Target: PaaI family thioesterase, from an Oscillospiraceae bacterium. Every structure below is modelled, and every verdict on binding is a prediction drawn from a modelled interface, not a measurement.

Target sequence: MRELNPEHVKAAIEYCGHAPFSKLISFRLTALEKGGVSRLELDLQDKHMNPEGGPHGGVYAIMVDEAAWWAVYAALDEDAAHTTVDLHVDDLGKAMGGTLYAEARVKKMGRTICLAECDVRDACGKLLVHGTSKLMVVPGLATVAQTMAKLGLSPVPPKFMEV

Starting binder, the first parent: DPDYEVLETREYDLKLTFKGKEFLVHMRVQLIRNLLGQLQVKVRLLFDSGTERDILFQTLDAEEVMEQAMGTIRHFMEQNA

## Mutant 1: F57I and E64I

Q: On the binder's fourth strand, F57 lies against the target's G97 and G98. On its first helix, E64 only grazes the target's M96. What happens when both become isoleucine?

A: The pair is predicted to be strongly deleterious, so the parent stays as it was. I64 now rests on M96, but I57 makes only slight contact with M96, G97 and G98. Nearby, Q68 loses its hydrogen bond to the backbone of A123 and its contact with C124. A likely reason is that isoleucine lacks the broad aromatic ring that covers the glycines, though the two substitutions are not separated.

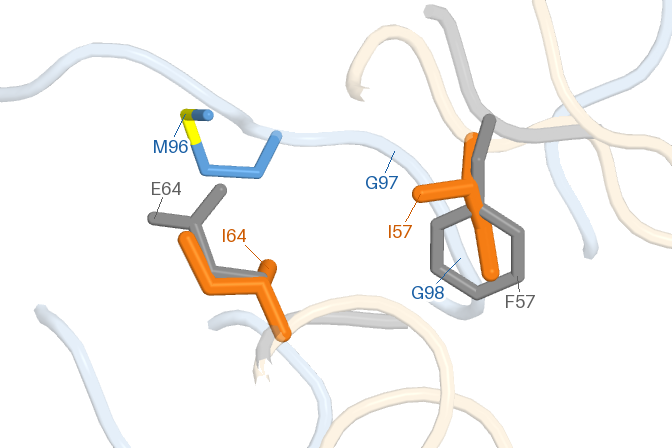
Close-up of F57I and E64I with target residues M96, G97 and G98; the old side chains are gray, the new ones orange and the target's residues blue. Each close-up shows one of several predicted models, with close polar atoms joined by dashes; only those that persist from model to model count as bonds in the text.

## Mutant 2: R53Y and E67I

Q: R53, also on the fourth strand, forms salt bridges with the target's E41 and D43, and sits near the like-charged R28. E67, on the helix, rests on the target's C124. Can tyrosine replace the first and isoleucine the second?

A: Computed binding goes down sharply, and the parent is kept. The model finds no reliable placement for this mutant, so there are no new contacts to read. Losing the positive charge opposite two acidic residues is a plausible cause, but E67I may share the blame.

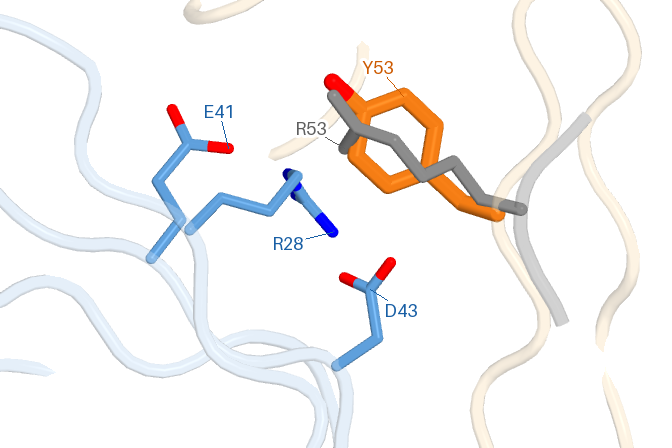
Close-up of R53Y, laid onto the earlier design's pose, with target residues R28, E41 and D43.

## Mutant 3: R53V and F57R

Q: The same arginine, with its salt bridges to E41 and D43, becomes valine. At the same time F57, which covers G97 and G98, becomes arginine. Does moving the positive charge along the strand work?

A: This mutant is predicted to be strongly deleterious, and the parent does not change. Again the modelled pose is too uncertain to supply contacts. Valine cannot form a salt bridge with E41 or D43, which probably hurts. How much F57R adds cannot be told from this pair.

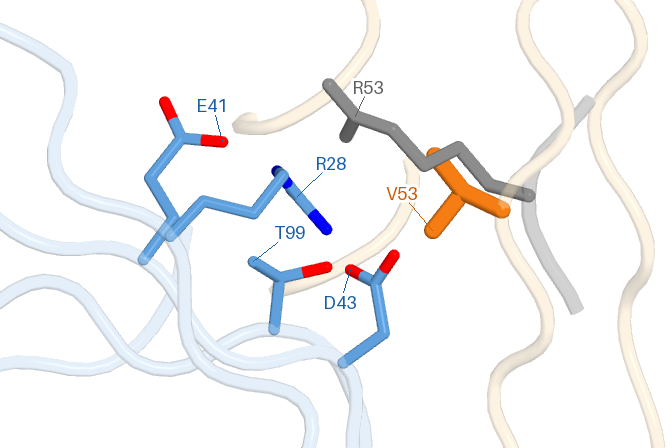
Close-up of R53V, laid onto the earlier design's pose, with target residues R28, E41, D43 and T99.

## Mutant 4: Q58F and Q68H

Q: Q58 sits in a loop just after the fourth strand. It touches the target's M49 and G53, and its side chain hydrogen-bonds to G53's backbone. Q68, on the helix, hydrogen-bonds to the target's D122 and to the backbone of A123. What do phenylalanine at 58 and histidine at 68 do?

A: Together they are predicted to be neutral, so neither is carried forward. F58 reaches L44, M49, P55, M96 and G97, while H68 keeps the bond to D122 but loses the one to A123. Perhaps the wider nonpolar contact is offset by the lost polar ones.

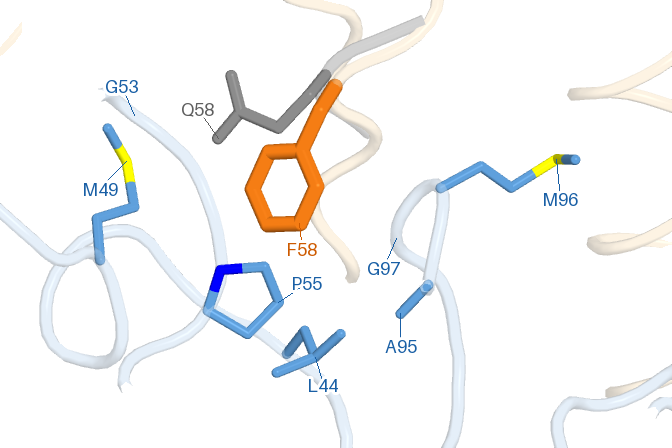
Close-up of Q58F with target residues L44, M49, G53, P55, A95, M96 and G97.

## Mutant 5: Q68I and T72H

Q: Q68 bonds to D122 and A123 as before. One helical turn on, T72 hydrogen-bonds to the target's T99 and rests against it. How does the helix fare with isoleucine at 68 and histidine at 72?

A: Computed binding falls a long way, and the parent stands. No trustworthy pose emerges, so the new contacts are unknown. Isoleucine's side chain cannot hydrogen-bond to D122 or A123, which is one likely cost; the effect of T72H is not isolated.

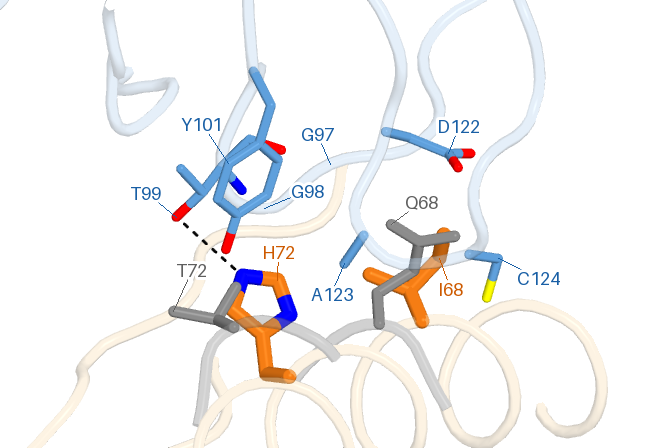
Close-up of Q68I and T72H with target residues G97, G98, T99, Y101, D122, A123 and C124.

## Mutant 6: R53E and Q79R

Q: R53 bridges to E41 and D43, and Q79, near the end of the helix, hydrogen-bonds to E41. Suppose 53 becomes glutamate while 79 becomes arginine. Does the new positive charge make up for the one removed?

A: Not according to the model: the mutant is predicted to be strongly deleterious, and the parent remains. E53 pairs with R28 but now faces the like charges of E41 and D43. R79 forms a salt bridge with E41 and touches T30, though it also comes near R28. Repulsion between E53 and the two acids is the likeliest problem.

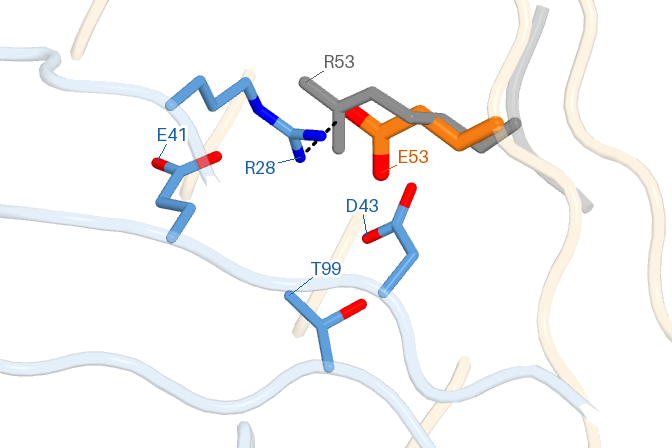
Close-up of R53E with target residues R28, E41, D43 and T99.

## Mutant 7: I55H and Q68I

Q: I55, on the fourth strand, touches D43 and G98. It becomes histidine, while Q68, with its bonds to D122 and A123, becomes isoleucine. What should we expect?

A: The pair is predicted to be deleterious, and the parent is unchanged. H55 still meets D43 and G98, whereas I68 makes only faint contacts and no hydrogen bonds. R53 also loses its salt bridge with D43, and T72 its contacts with T99. The missing polar bonds at 68 may explain much of this, but I55H cannot be cleared.

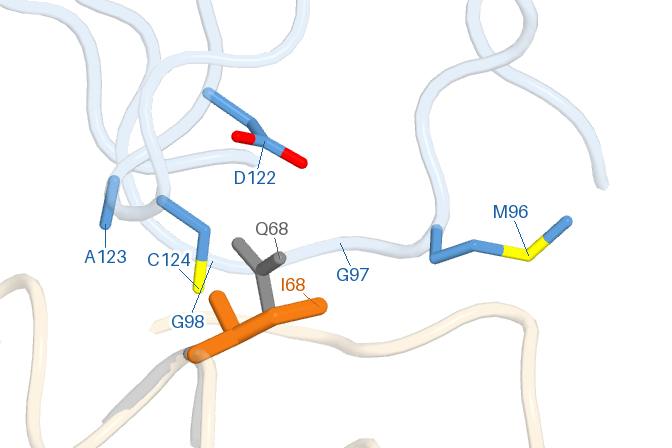
Close-up of Q68I with target residues M96, G97, G98, D122, A123 and C124.

## Mutant 8: D54N and Q58I

Q: D54, on the fourth strand, lightly touches the target's D43, L44 and Q45. Q58 contacts M49 and G53 and hydrogen-bonds to G53's backbone. What follows from asparagine at 54 and isoleucine at 58?

A: Computed binding goes up, and this mutant becomes the new parent, carrying both substitutions. N54 keeps the same light contacts. I58 gives up the side-chain hydrogen bond but now rests on M96 as well as M49 and G53. A nonpolar side chain probably suits the two methionines, though D54N may contribute too.

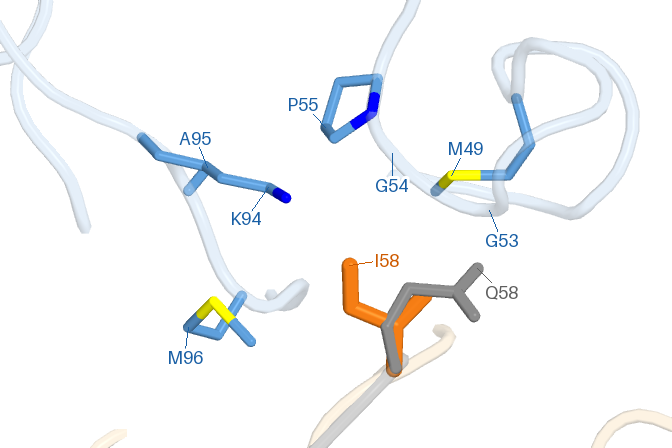
Close-up of Q58I with target residues M49, G53, G54, P55, K94, A95 and M96.

## Mutant 9: R53K and Q79L

Q: In the new parent, R53 still bridges to E41 and D43, and Q79 still bonds to E41. Is lysine at 53 an adequate stand-in, with leucine at 79?

A: The mutant is predicted to be neutral, and the parent is kept. K53 retains both salt bridges, while L79 trades its hydrogen bond for contact with T30. Keeping the positive charge at 53 is the likely reason so little changes.

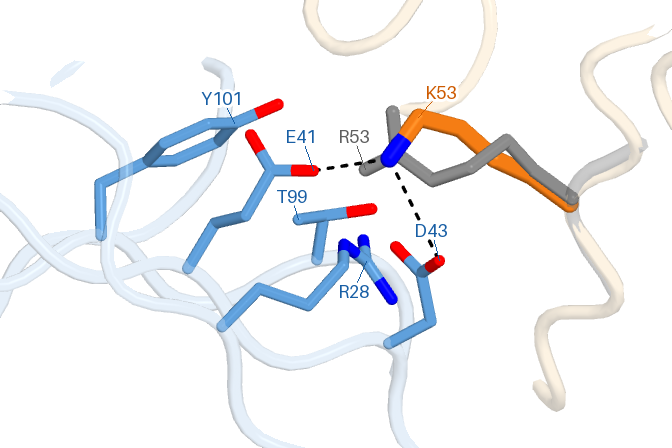
Close-up of R53K with target residues R28, E41, D43, T99 and Y101.

## Mutant 10: I55M and I58Y

Q: I55 touches D43 and G98; I58 rests on M49, G53 and M96. Does a larger tyrosine at 58, alongside methionine at 55, improve the fit?

A: Computed binding stays about level, so the parent does not move. M55 keeps the contacts of I55, and Y58 spreads further, onto G54, P55 and G97. Elsewhere, Q40 gains contact with M49, but Q38 loses its hydrogen bond to the backbone of P51. That loss may cancel what the extra contact brings.

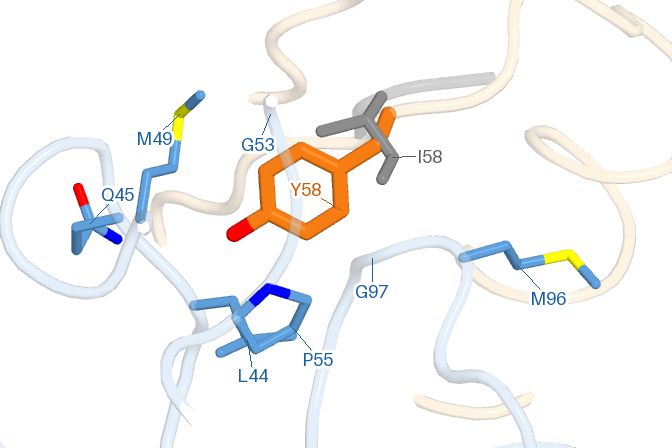
Close-up of I58Y with target residues L44, Q45, M49, G53, P55, M96 and G97.

## Mutant 11: P2K and E64V

Q: P2, in the binder's opening loop, has no steady contact with the target. E64, on the helix, rests on M96 in this parent. What do lysine and valine do in their places?

A: The change is predicted to be neutral, and the parent stays. K2 remains clear of the target, and V64 loses steady contact with M96. The E64 contact probably contributes little, since giving it up costs nothing visible here.

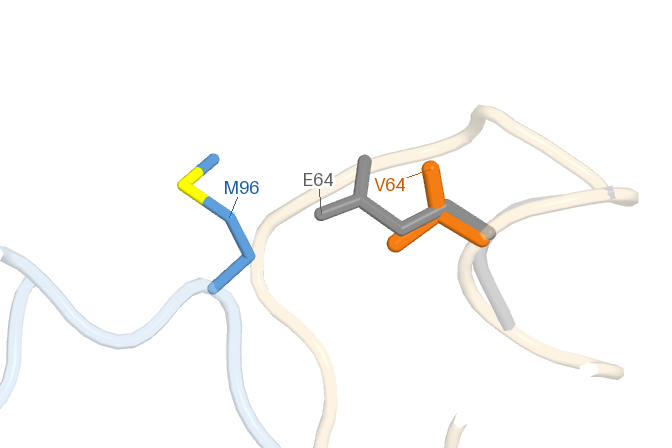
Close-up of E64V with target residue M96.

## Mutant 12: P2R and F57V

Q: P2, still free of the target, becomes arginine. F57, covering G97 and G98, becomes valine. How much does that aromatic position tolerate?

A: This pair is predicted to be deleterious, and the parent holds. R2 finds no steady contact, and V57 only brushes M96, G97 and G98. R53 loses its bridge to E41, L56 its contact with D46, and Q68 its contact with D122. Valine is probably too small to fill the space of the ring.

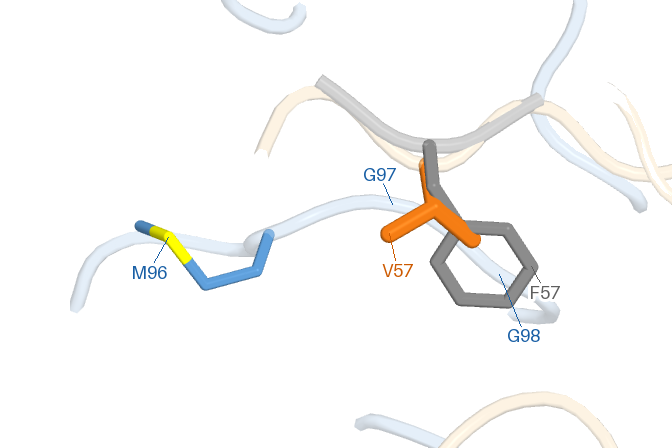
Close-up of F57V with target residues M96, G97 and G98.

## Mutant 13: D1Y and E67A

Q: D1 does not steadily touch the target, and E67 only grazes C124 in this parent. Does it matter if they become tyrosine and alanine?

A: Hardly, it seems: the mutant is predicted to be neutral, and the parent is retained. Y1 makes no steady contact and A67 still just grazes C124. With so little contact at either site before or after, a flat result is unsurprising.

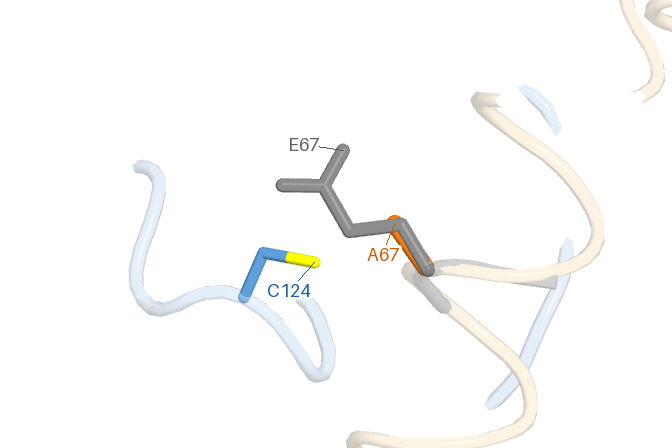
Close-up of E67A with target residue C124.

## Mutant 14: N54R and T72L

Q: N54 lightly touches D43, L44 and Q45, while T72 hydrogen-bonds to T99. What if 54 takes on arginine's charge and 72 turns into nonpolar leucine?

A: Computed binding drops heavily, and the parent is kept. R54 has the same light contacts, and L72 still rests on T99 but cannot hydrogen-bond to it. That lost bond is a reasonable suspect, yet the contacts hardly account for so large a fall, and N54R is not ruled out.

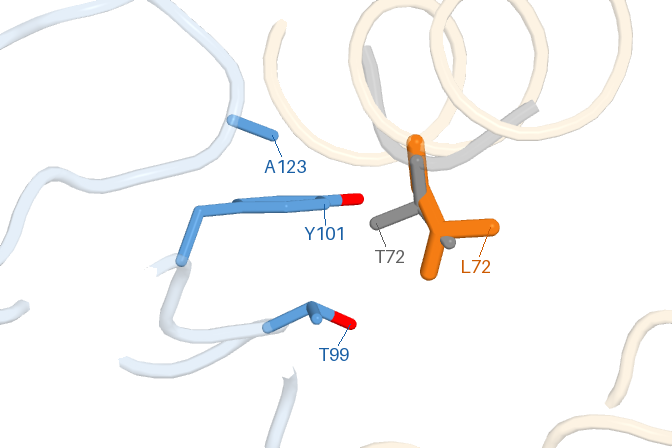
Close-up of T72L with target residues T99, Y101 and A123.

## Mutant 15: I55M and E67K

Q: I55 touches D43 and G98, and E67 grazes C124. Now methionine goes in at 55 and lysine at 67, which reverses the charge there. Which way does binding move?

A: The pair is predicted to be beneficial and becomes the new parent, so both substitutions are carried forward. M55 keeps G98 but not D43, and K67 rests more firmly on C124. E64 leaves M96 and comes near the like-charged D122. A positive residue may suit this acidic neighbourhood, although K67 shows no direct contact with D122 and I55M is not separated from it.

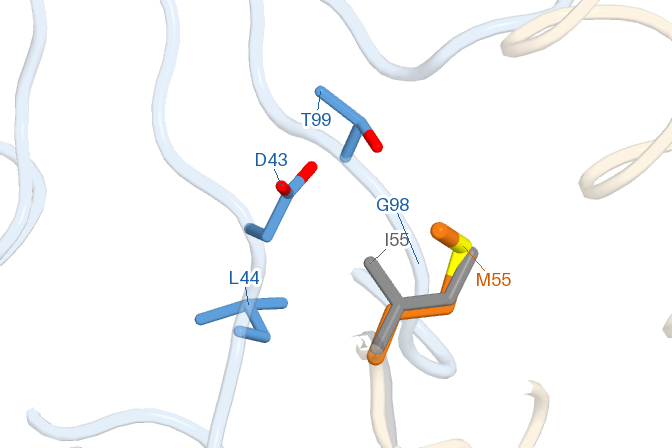
Close-up of I55M with target residues D43, L44, G98 and T99.

## Mutant 16: I58R and G71N

Q: I58 rests on M49, G53 and M96. G71, on the helix, grazes the target's Y101 and A123. How do arginine at 58 and asparagine at 71 compare?

A: They are predicted to be deleterious together, and the parent remains. R58 touches G53, G54 and M96 but lies near K94, a like charge, which probably counts against it. N71 rests on A123, and H75 gains a hydrogen bond to A123's backbone. T72, however, loses its contacts with T99, so G71N may matter too.

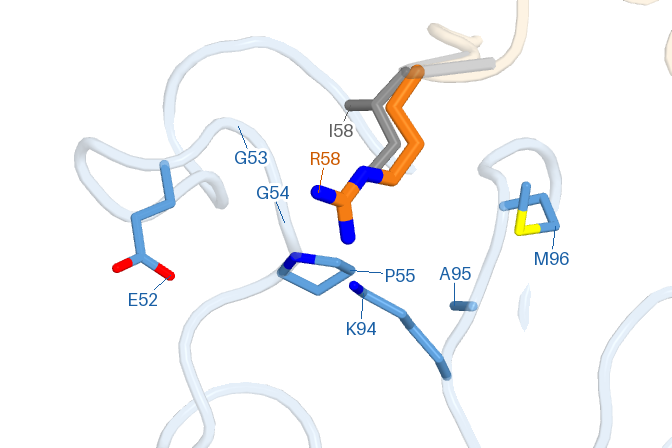
Close-up of I58R with target residues E52, G53, G54, P55, K94, A95 and M96.

## Mutant 17: M55F and R74E

Q: M55 rests on G98, and R74, on the helix, grazes A123. Does an aromatic ring at 55 help, with glutamate at 74?

A: The outcome is predicted to be neutral, and the parent is unchanged. F55 covers both D43 and G98, and the backbone of N54 gains a hydrogen bond to Q45. E74 has no steady contact. The contacts do not explain why these gains bring no benefit.

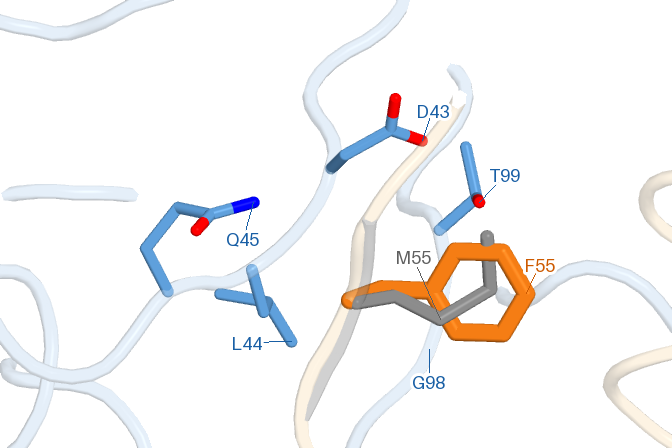
Close-up of M55F with target residues D43, L44, Q45, G98 and T99.

## Mutant 18: K67A and Q79R

Q: K67 rests on C124, and Q79 hydrogen-bonds to E41. What is the net effect of alanine at 67 and arginine at 79?

A: Computed binding is essentially level, and the parent is kept. A67 only grazes C124, while R79 forms a salt bridge with E41 and touches T30. E64 returns to M96 and away from D122. The new salt bridge may make up for the lost lysine contact.

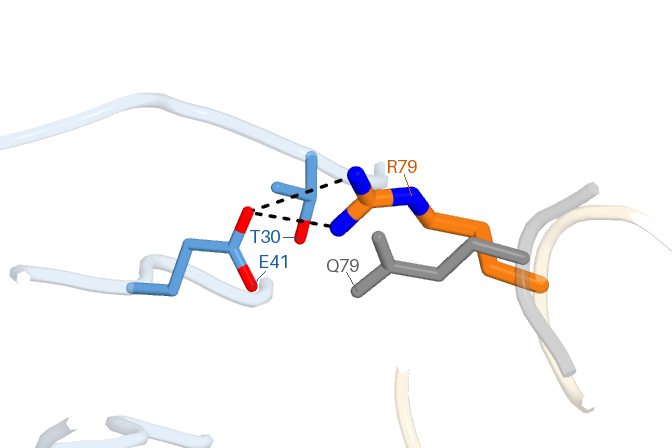
Close-up of Q79R with target residues T30 and E41.

## The best design

The best design overall is mutant 15, which carries D54N, I55M, Q58I and E67K. Its computed binding is far above that of the starting design.

Final binder: DPDYEVLETREYDLKLTFKGKEFLVHMRVQLIRNLLGQLQVKVRLLFDSGTERNMLFITLDAEEVMKQAMGTIRHFMEQNA

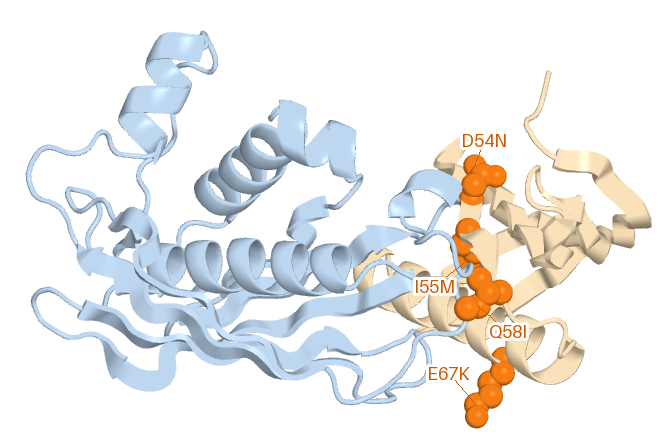
The whole final complex, with the target pale blue, the binder pale orange and the side chains that differ from the start shown as orange spheres.

## What this target wants from a binder

The predictions favor a positive side chain at 53, facing the target's E41 and D43. Arginine and lysine both serve, while tyrosine, valine and glutamate all appear in strongly deleterious pairs. At 57 they favor keeping phenylalanine over G97 and G98, since isoleucine, valine and arginine each belong to a losing pair.

Position 58 wants a largely nonpolar side chain near M49 and M96. Isoleucine is in a winning pair, phenylalanine and tyrosine in neutral ones; arginine, close to K94, is best avoided. At 55, methionine is in the best design, but phenylalanine looks equivalent.

On the helix, 68 wants a polar residue that can bond to D122. Glutamine does this and histidine seems tolerable, whereas isoleucine loses twice. Threonine at 72, bonded to T99, is worth keeping, though both replacements were tested alongside other changes. Lysine at 67 is favored, with some doubt, because alanine there is neutral when paired with Q79R. Position 79 is forgiving: leucine and arginine both appear in neutral pairs. Residues 1 and 2 make no steady contact and offer little to gain.

Most substitutions came in pairs, so these preferences are best read as leads for single-substitution tests.